# Mutating an antibody Fv against a DUF6438 domain-containing protein

The target is a DUF6438 domain-containing protein from Cytophagia.

Target sequence: MKKASIILMVLFFGCKAAQVNTEDARVVYMKKTPCMGTCPNYDISIFSNGNVVLNAREHVGMEGTFNAKLTDDQFASLMEAFESNDFFSYRDSYKSNKTDLPTTTISFKQDGEEKTIVDYDGAPQSLKDLEQKVDDLLELLDWKPVK

Starting Fv, with VH and VL each numbered sequentially: VH: QVQLQQSGAELVKPGASVKLSCKASGYNIKSYEMYWVKQRPGQGLEWIGEIYFGNGDTNFNEKFKSKATLTVDKSSSTAYMQLSSLTSEDSAVYYCTRMLNSDYWGQGTLVTVSA VL: DIQMTQSPASLSVSVGETVTITCRASENIFEGLAWYQQKQGKSPQLLVYAADNLADGVPSRFSGSGSGTQYSLKINSLQSEDFGSYYCQHGLFDSVTFGGGTKLEIK

Modelled complex:
């Protein structure tokens, strides 16, 4: 995706820096599903303005829908992690014949393109590290319940 | 913009083989699976198998493992499905798709097996 | 193999009604379920992925829910453009399975 298209995105007004071509666009998404054990079950959405929405279901230490906000430094660090790992070069799915593992679904949007990876088993360690970086936000951020 | 352009309709005789094509454009095909789906007239959707463009790895519905052969040509960005030993049960529309969360489908290819 | 049992097979309903379609898996599929809409003569289109996430451009009157072996697609305030066939689909392990489909007809 071209950096020139960010400049041409003047139609959306109010965009911060180069990372915002729509002020409230979801740029990172991750869902962890249940397994046959105590796997965390949640989804997390990270928006271009740094807002975060968490839907916590099981084994997360909280239950329900929560909001948080990334600092500018946290957001930049997260974007750099996706970019430096060349997220768009990963396979779109990693599967096996095992039947009792959780699935991690992770999405990244950059320059008007979005890729979603379904990671069941056998993903490269760099993708697992990226998934872990997103998962770490659960303990890092100050979560406020949504009413 | 992602496009999946399928080859045209086929009228074939029982016992013959047919090779269907699906040309992909608008994305980095090497990092994606291509799925093939069968739909008989008035019937539901049935998964045939999938192929990874990156290395040609395949995975099949056991029902179709001896019926379908999947290949890719990375230089032309084209996936192929060959159906062998055709019978009237193989008369259907066949779709290629980049299923999952980034949903794009070809327009479908009608195969008619007629004695 | 995981079997997907979709019900009902068909419905005849009026515009403005609320519709629920269900899909039952033969074993836990861990919310790895999608819903597709197929209009007559067209390719399928994704409505919902990961059980409850709406695909881009899908109207908010559609919603997915469920866990374990039981999943549902709900259409609130049905519109005339909503008729067609609906399919659930599982594909998290090394297989892909579609439900038998639900044909939604407008009275």
């Amino acid at each position: 995706m071209k950096k020139a298209s960010i400049i041409l995105m003047v139609l959306f007004f109010g965009c911060k820096a180069a990372q915002v071509n729509t002020e409230d666009a979801r740029v990172v998404y991750m869902k962890k599903t249940p397994c046959m054990g105590t796997c965390p079950n949640y989804d997390i959405s990270i928006f271009s303005n740094g807002n975060v929405v968490l839907n916590a279901r099981e084994h997360v230490g909280m239950e329900g829908t929560f909001n948080a906000k990334l600092t500018d430094d946290q957001f930049a660090s997260l974007m750099e992690a996706f970019e430096s790992n060349d997220f768009f070069s990963y396979r779109d799915s990693y599967k096996s014949n095992k039947t009792d593992l959780p699935t991690t679904t992770i999405s990244f949007k950059q320059d008007g393109e979005e890729k979603t990876i379904v990671d069941y088993d056998g993903a490269p360690q760099s993708l697992k590290d990226l998934e872990q970086k997103v998962d770490d936000l659960l303990e890092l951020l100050d979560w406020k319940p949504v009413k | 913009q992602v496009q999946l352009q399928q080859s045209g309709a086929e009228l074939v005789k029982p016992g013959a083989s047919v090779k269907l094509s699906c040309k992909a454009s608008g994305y980095n095909i090497k990092s994606y699976e291509m799925y093939w789906v069968k739909q008989r007239p008035g019937q539901g959707l049935e998964w045939i198998g999938e192929i990874y463009f990156g290395n040609g790895d395949t995975n099949f519905n056991e029902k179709f493992k001896s019926k379908a052969t999947l290949t890719v040509d990375k230089s032309s960005s084209t996936a192929y499905m060959q159906l062998s030993s055709l019978t009237s049960e193989d008369s259907a529309v066949y779709y290629c798709t980049r299923m999952l969360n980034s949903d794009y489908w070809g327009q479908g290819t009608l195969v008619t097996v007629s004695a | 193999d995981i079997q997907m049992t979709q019900s009902p097979a068909s419905l005849s309903v009026s515009v403005g009604e609320t519709v629920t379609i269900t899909c039952r898996a033969s074993e836990n599929i861990f919310e790895g379920l999608a819903w597709y809409q197929q209009k007559q003569g067209k390719s399928p289109q994704l409505l919902v992925y990961a059980a409850d996430n709406l695909a881009d451009g899908v109207p908010s009157r559609f919603s997915g829910s469920g866990s374990g072996t039981q999943y549902s697609l709900k259409i609130n305030s049905l519109q005339s453009e909503d008729f067609g066939s609906y399919y659930c689909q599982h594909g998290l392990f090394d297989s892909v399975t579609f439900g038998g489909g639900t044909k939604l007809e407008i009275k």

All structures and effects described here are computed rather than measured, and come from comparing predicted interfaces.

1. VL Y49->L together with VL N53->L is predicted to be advantageous. Framework residue VL Y49 only grazes target R26 and Y29, and the leucine instead lies loosely beside target T105 and T116. In CDR-L2, VL L53 gives up the asparagine's hydrogen bond to target Y29 but still rests against that residue. A nonpolar side chain may suit the aromatic ring, although the gain cannot be assigned to either mutation alone. Both are carried forward.

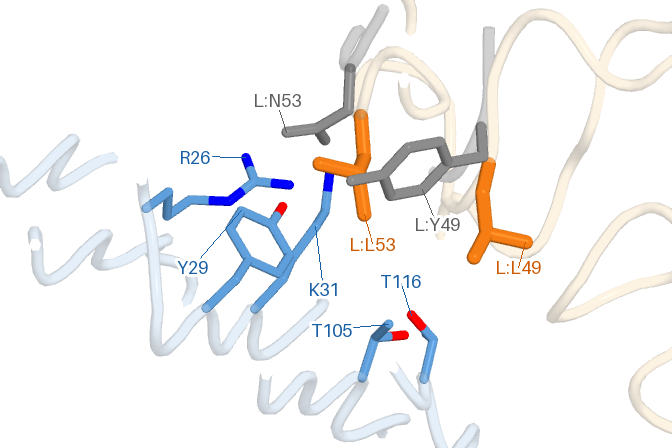
VL Y49->L and VL N53->L near target R26, Y29, T105 and T116, with old side chains in gray, new ones in orange and target residues in blue. The close-ups each come from a single predicted structure, whose polar contacts are dashed; some don't hold up in repeat predictions, and the text doesn't count them.

2. Combining VL F30->S and VL G32->V in CDR-L1 is expected to enhance affinity. VL F30 lies against target P34, C35 and M36, with a backbone hydrogen bond to target T33. Serine trades these contacts for side-chain hydrogen bonds to target T33 and T103, including the latter's backbone. VL V32 packs against target T103 and V118, where glycine makes no lasting contact. Elsewhere, VL D56 gains a salt bridge to target K109, while VH S31 loses hydrogen bonds to target D92 and K115. The new polar and nonpolar contacts plausibly outweigh the losses, and this variant becomes the best design so far.

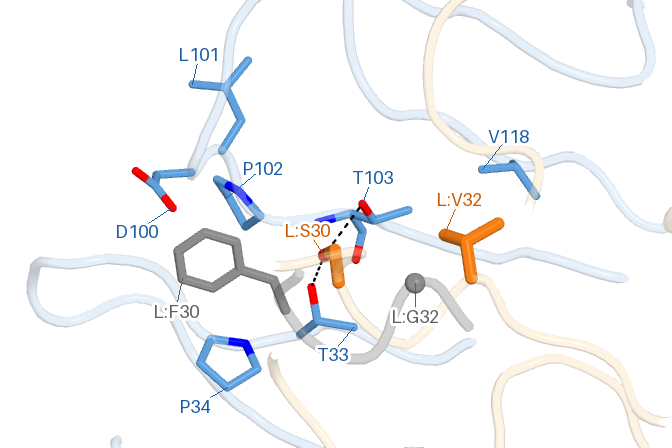
VL F30->S and VL G32->V beside target T33, P34, T103 and V118.

3. The CDR-L2 pair VL A50->W and VL L53->W is predicted to be severely damaging. VL W50 keeps the backbone hydrogen bond to target K31 and adds packing against target T105 and T116, but VL L49 loses its own contact with that T116. VL W53 retains target Y29 without the packing that leucine now makes against target R26, and the salt bridge from VL D56 to target K109 disappears. The bulky rings probably disturb their neighbors more than their new contacts can repay. Neither is kept.

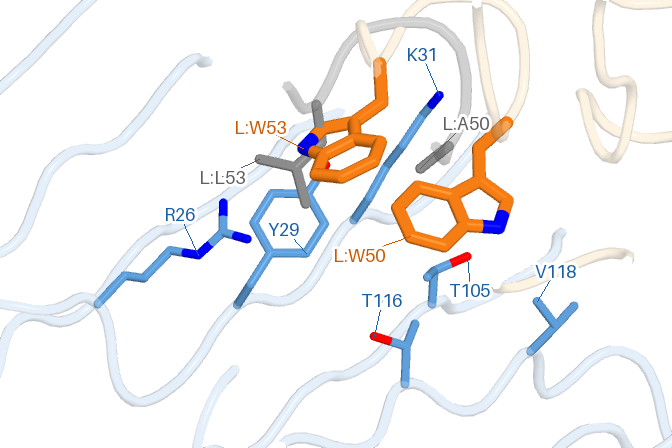
VL A50->W and VL L53->W with target R26, Y29, K31, T105 and T116.

4. On its own, VL L53->Q is expected to reduce affinity. Glutamine stays against target Y29 and replaces leucine's packing on target R26 with a hydrogen bond. VL L49 also slips away from target T116, although VH D57 gains a salt bridge to target R91. An exposed hydrogen bond must compete with water, so it may be worth less here than nonpolar contact with the long arginine side chain. Leucine stays.

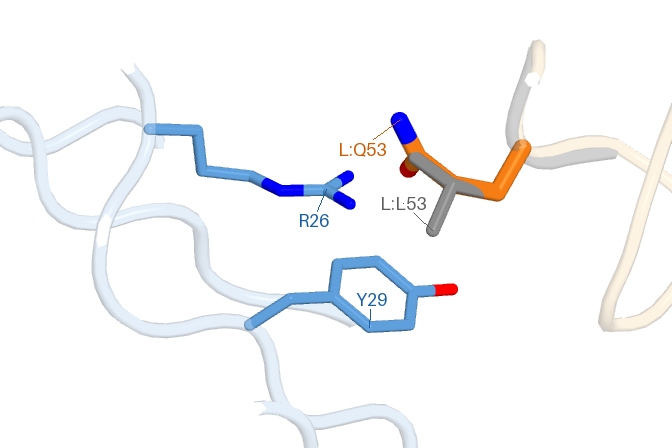
VL L53->Q next to target R26 and Y29.

5. With VL V32->F, binding is predicted to diminish. Valine touches both target T103 and V118, whereas phenylalanine packs only against the latter. New hydrogen bonds appear nearby, including from VL N28 to target D100 and from VL S30 to the backbone of target L101, but they do not rescue the variant. The compact, branched valine seems to fit this spot better and is retained.

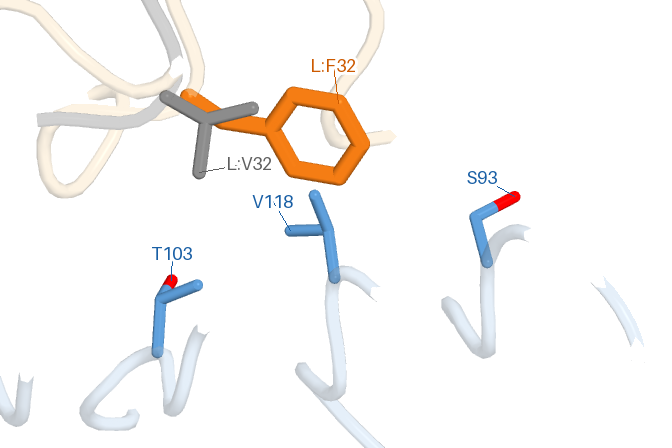
VL V32->F near target S93, T103 and V118.

6. Pairing VH E33->R in CDR-H1 with VL G91->Y in CDR-L3 is predicted to be damaging. VH E33 forms a salt bridge with target R91, though it sits near the like-charged target D92. Arginine hydrogen-bonds to the backbone of target Y90 but brings positive charge close to target R91 and K115. VL Y91 contacts target D92 and S93, where glycine only brushes target K95. The Fv also shifts on the target, and VH Y52 loses its packing against target R91. Charge repulsion is a plausible cause, but it cannot be separated from the tyrosine's added bulk. Both mutations are dropped.

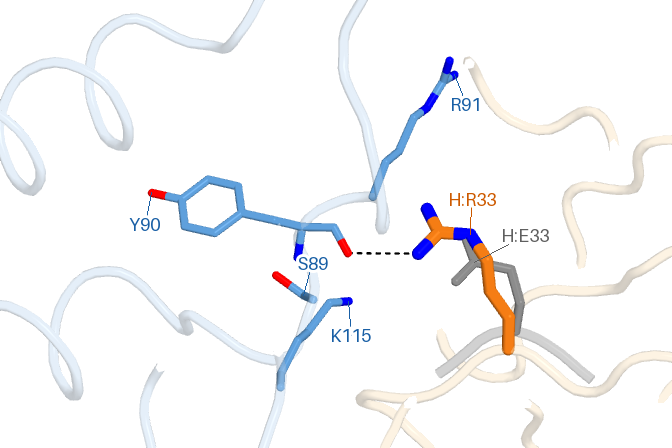
VH E33->R near target Y90, R91 and K115, with the old binder superimposed on the new pose.

7. VH L100->Y with VL L49->G is predicted to be tolerated, with little net change. In CDR-H3, VH L100 has no stable target contact in the best design so far, and tyrosine only just reaches target T116. Glycine removes the packing of VL L49 against the same threonine, while VL N28 and VL D94 pick up contacts with target D100 and N97, respectively. Either these changes offset one another or neither leucine contributes much. The variant is not adopted.

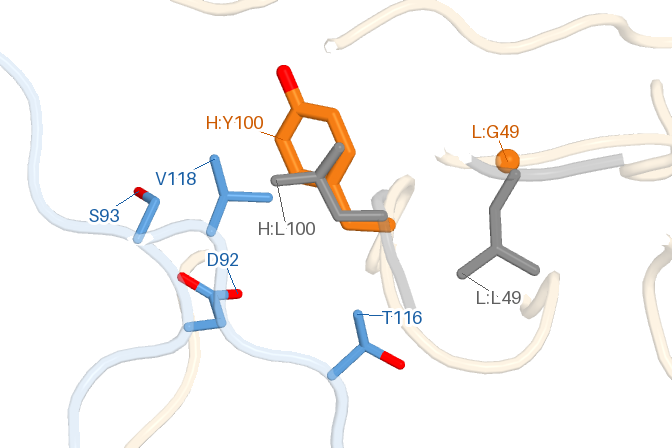
VH L100->Y and VL L49->G with target D92, S93, T116 and V118.

8. The single mutation VL S30->A is expected to reduce affinity. Alanine lacks the hydroxyl that hydrogen-bonds to target T33 and T103, and it is left with only glancing contact with these threonines. Because the side chains otherwise match, this variant is good evidence that the hydroxyl itself matters in the model. Serine is kept.

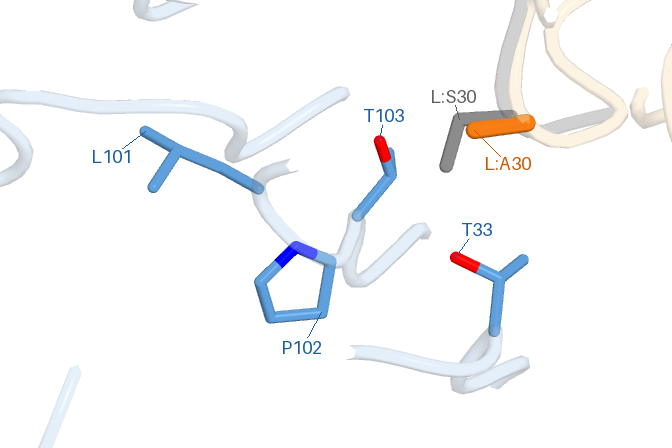
VL S30->A beside target T33, L101, P102 and T103.

9. When VH Y35->E accompanies VL A50->Y, binding is predicted to diminish sharply. VH Y35 in CDR-H1 lightly touches target K95, and glutamate finds no steady partner despite its complementary charge. VL Y50 spreads over target T105, T116 and V118, while VL L49 loses target T116 and VL D56 loses target K109. The same losses accompany VL W50 in variant 3, which suggests that a large ring is disruptive here, although both variants carry a second mutation. The best design so far stands.

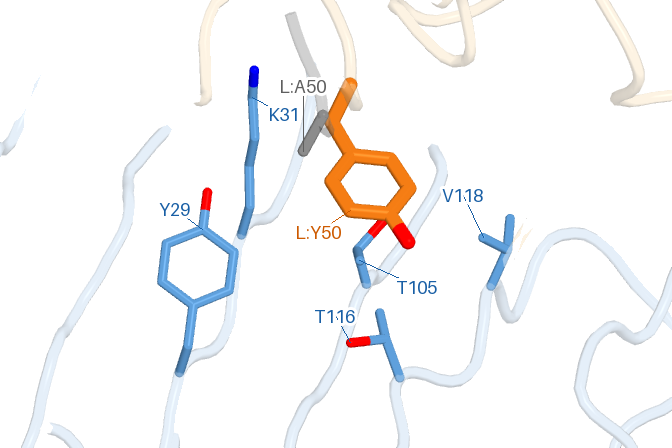
VL A50->Y among target K31, T105, T116 and V118.

10. VH E33->N is predicted to boost binding. The mutation sacrifices the salt bridge to target R91, but it also removes a negative charge from beside target D92. The neutral asparagine packs against that aspartate and hydrogen-bonds to it through both backbone and side chain. Turning a repelled neighbor into a partner appears to be worth more than the lost ion pair. The mutation is carried forward.

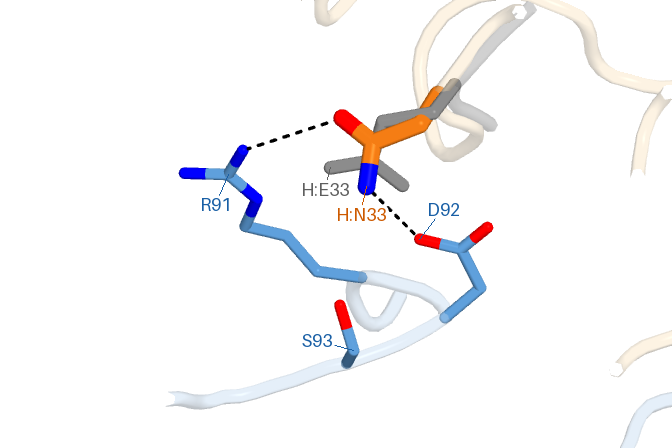
VH E33->N next to target R91, D92 and S93.

11. Restoring starting residues through VL S30->F and VL L49->Y is expected to reduce affinity greatly. Phenylalanine rests on target P34 but cannot make serine's hydrogen bonds to target T33 and T103. VL Y49 leaves target T116 to hydrogen-bond with target R26, and VL L53 loses its packing against that arginine. Variant 8 suggests that the missing hydroxyl explains part of the cost, and the tyrosine may add to it. Neither reversion is kept.

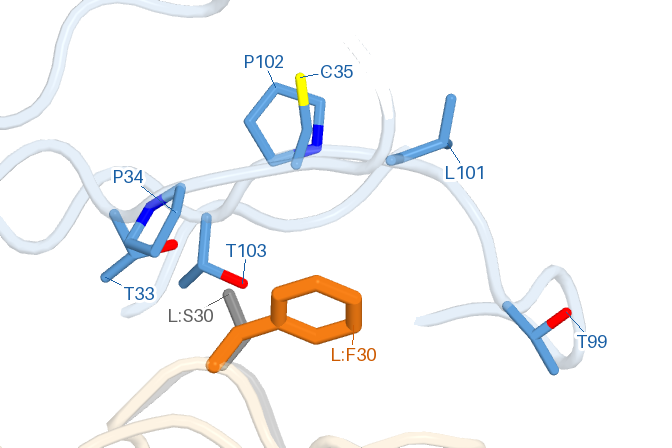
VL S30->F near target T33, P34, C35 and T103.

12. The mutation VL L53->I is predicted to be damaging. Isoleucine maintains contact with target Y29 but not with target R26, and the salt bridge between VL D56 and target K109 is lost. The isomers are similarly nonpolar, so shape is the likely difference: isoleucine branches closer to the backbone. Leucine, the only residue tried here that packs against both target side chains, remains.

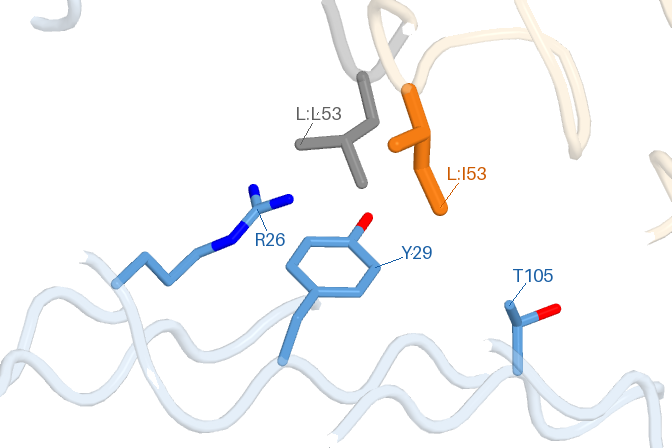
VL L53->I with target R26, Y29 and T105.

13. Together, VH Y35->F and VH D57->G are predicted to diminish binding greatly. VH Y35 skims target D92 and K95, and phenylalanine keeps only the faint contact with the aspartate. In CDR-H2, glycine removes the marginal contact of VH D57 with target R91. These small changes do not explain so large an effect. VH S31 also loses hydrogen bonds to target F88 and K115, so the cost may arise indirectly through the seating of CDR-H1. The variant is set aside.

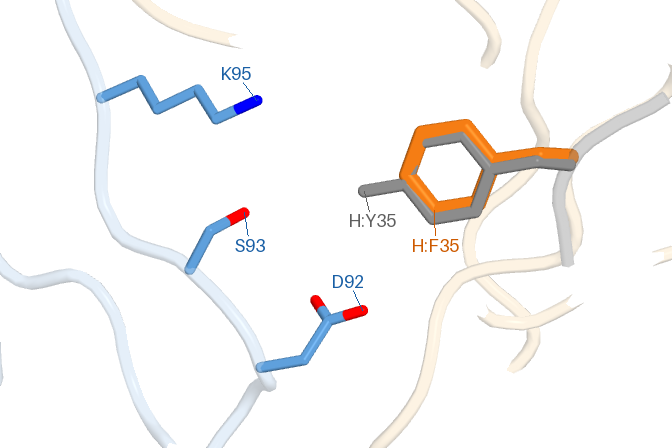
VH Y35->F beside target D92, S93 and K95.

14. For VH S31->Y in CDR-H1, the expected affinity is essentially unchanged. Serine packs against target S89 and, in the best design so far, hydrogen-bonds to target F88, D92 and K115. Tyrosine keeps the backbone hydrogen bond to the lysine and lies against target F88 and S89. Added packing seems to balance the lost polar contacts, and serine is retained.

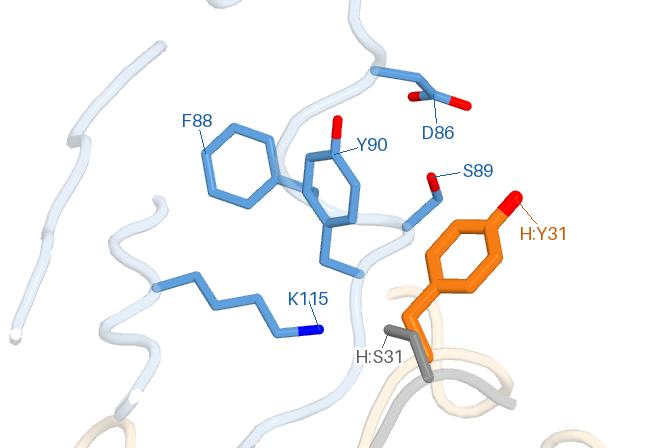
VH S31->Y near target F88, S89 and K115.

15. The CDR-H1 combination of VH Y27->I and VH Y35->I is expected to reduce affinity. Either residue at VH 27 merely grazes target E113, while VH I35 loses the tyrosine's light contacts with target D92 and K95. VH N33 loses a hydrogen bond to target D92, and VH S31 loses hydrogen bonds to target F88 and K115. Gains such as a salt bridge from VH R98 to target D92 do not compensate. VH Y35 may help position the loop, although it is never mutated alone. Both tyrosines stay.

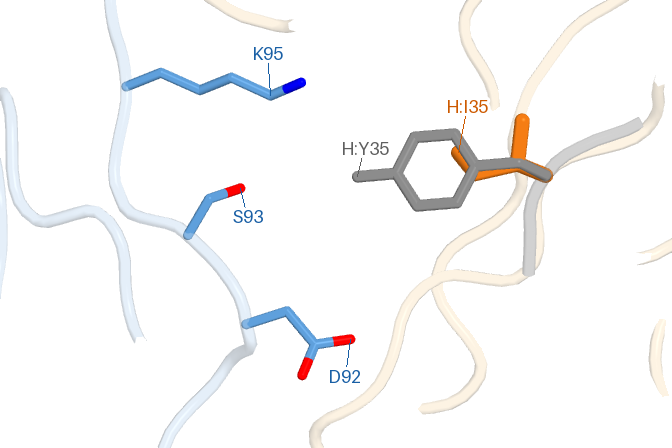
VH Y35->I with target D92, S93 and K95.

16. VL G91->D in CDR-L3 is predicted to be advantageous. Glycine scarcely reaches target K95, whereas aspartate forms a salt bridge with it, and no other contact is lost. A short acidic side chain appears to suit this lysine, which the tyrosine of variant 6 does not engage. The mutation is kept.

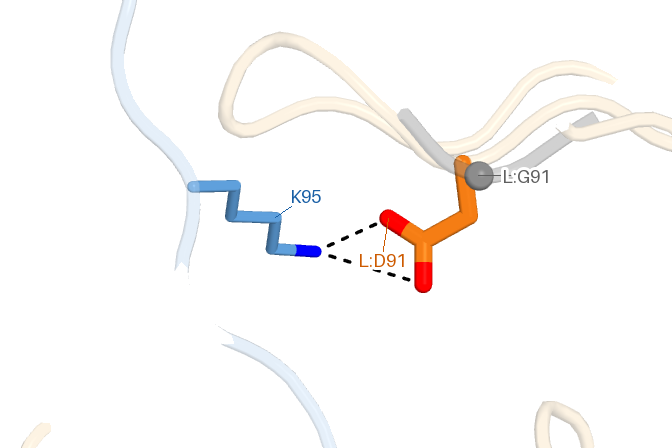
VL G91->D next to target K95.

The best design overall is variant 16, which is predicted to bind far better than the starting Fv. It carries VH E33->N and the VL mutations F30->S, G32->V, Y49->L, N53->L and G91->D.

Final sequence: VH: QVQLQQSGAELVKPGASVKLSCKASGYNIKSYNMYWVKQRPGQGLEWIGEIYFGNGDTNFNEKFKSKATLTVDKSSSTAYMQLSSLTSEDSAVYYCTRMLNSDYWGQGTLVTVSA VL: DIQMTQSPASLSVSVGETVTITCRASENISEVLAWYQQKQGKSPQLLVLAADLLADGVPSRFSGSGSGTQYSLKINSLQSEDFGSYYCQHDLFDSVTFGGGTKLEIK

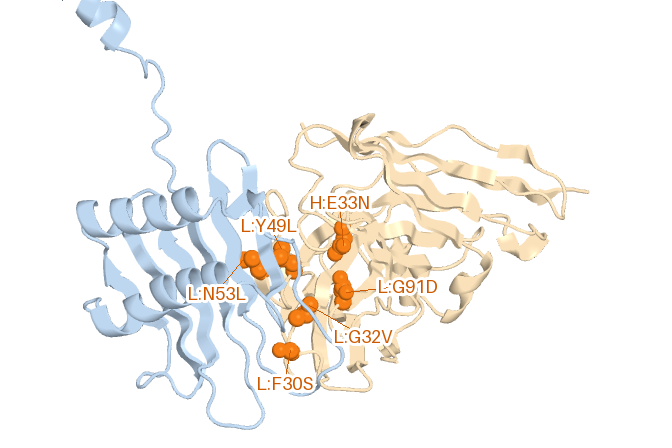
The whole final complex, with the target in pale blue, the binder in pale orange and side chains that differ from the start as orange spheres.

Along the target loop from R91 to K95, the predictions favor a neutral hydrogen-bonding asparagine at VH 33 for target D92, and an aspartate at VL 91 that joins VH E50 in pairing with target K95. They also favor a small hydroxyl-bearing residue at VL 30 for target T33 and T103, a compact valine at VL 32 for target T103 and V118, and leucine at VL 53 for target R26 and Y29. VH Y32 and VH Y52 supply further packing, and the acidic VL residues E31, D52 and D56 pair with target K31 or K109, though none of these is varied. VH 31 accepts serine or tyrosine, and VH 100 and VL 49 tolerate the joint change tried.

The predictions disfavor losing the VL 30 hydroxyl, placing phenylalanine at VL 32 or exchanging VL L53, even for its isomer. Less certainly, because the evidence comes from paired mutations, they also disfavor large rings at VL 50, positive charge at VH 33 and replacement of VH Y35. In general, they favor modest side chains that match their target partners and leave neighboring contacts largely intact.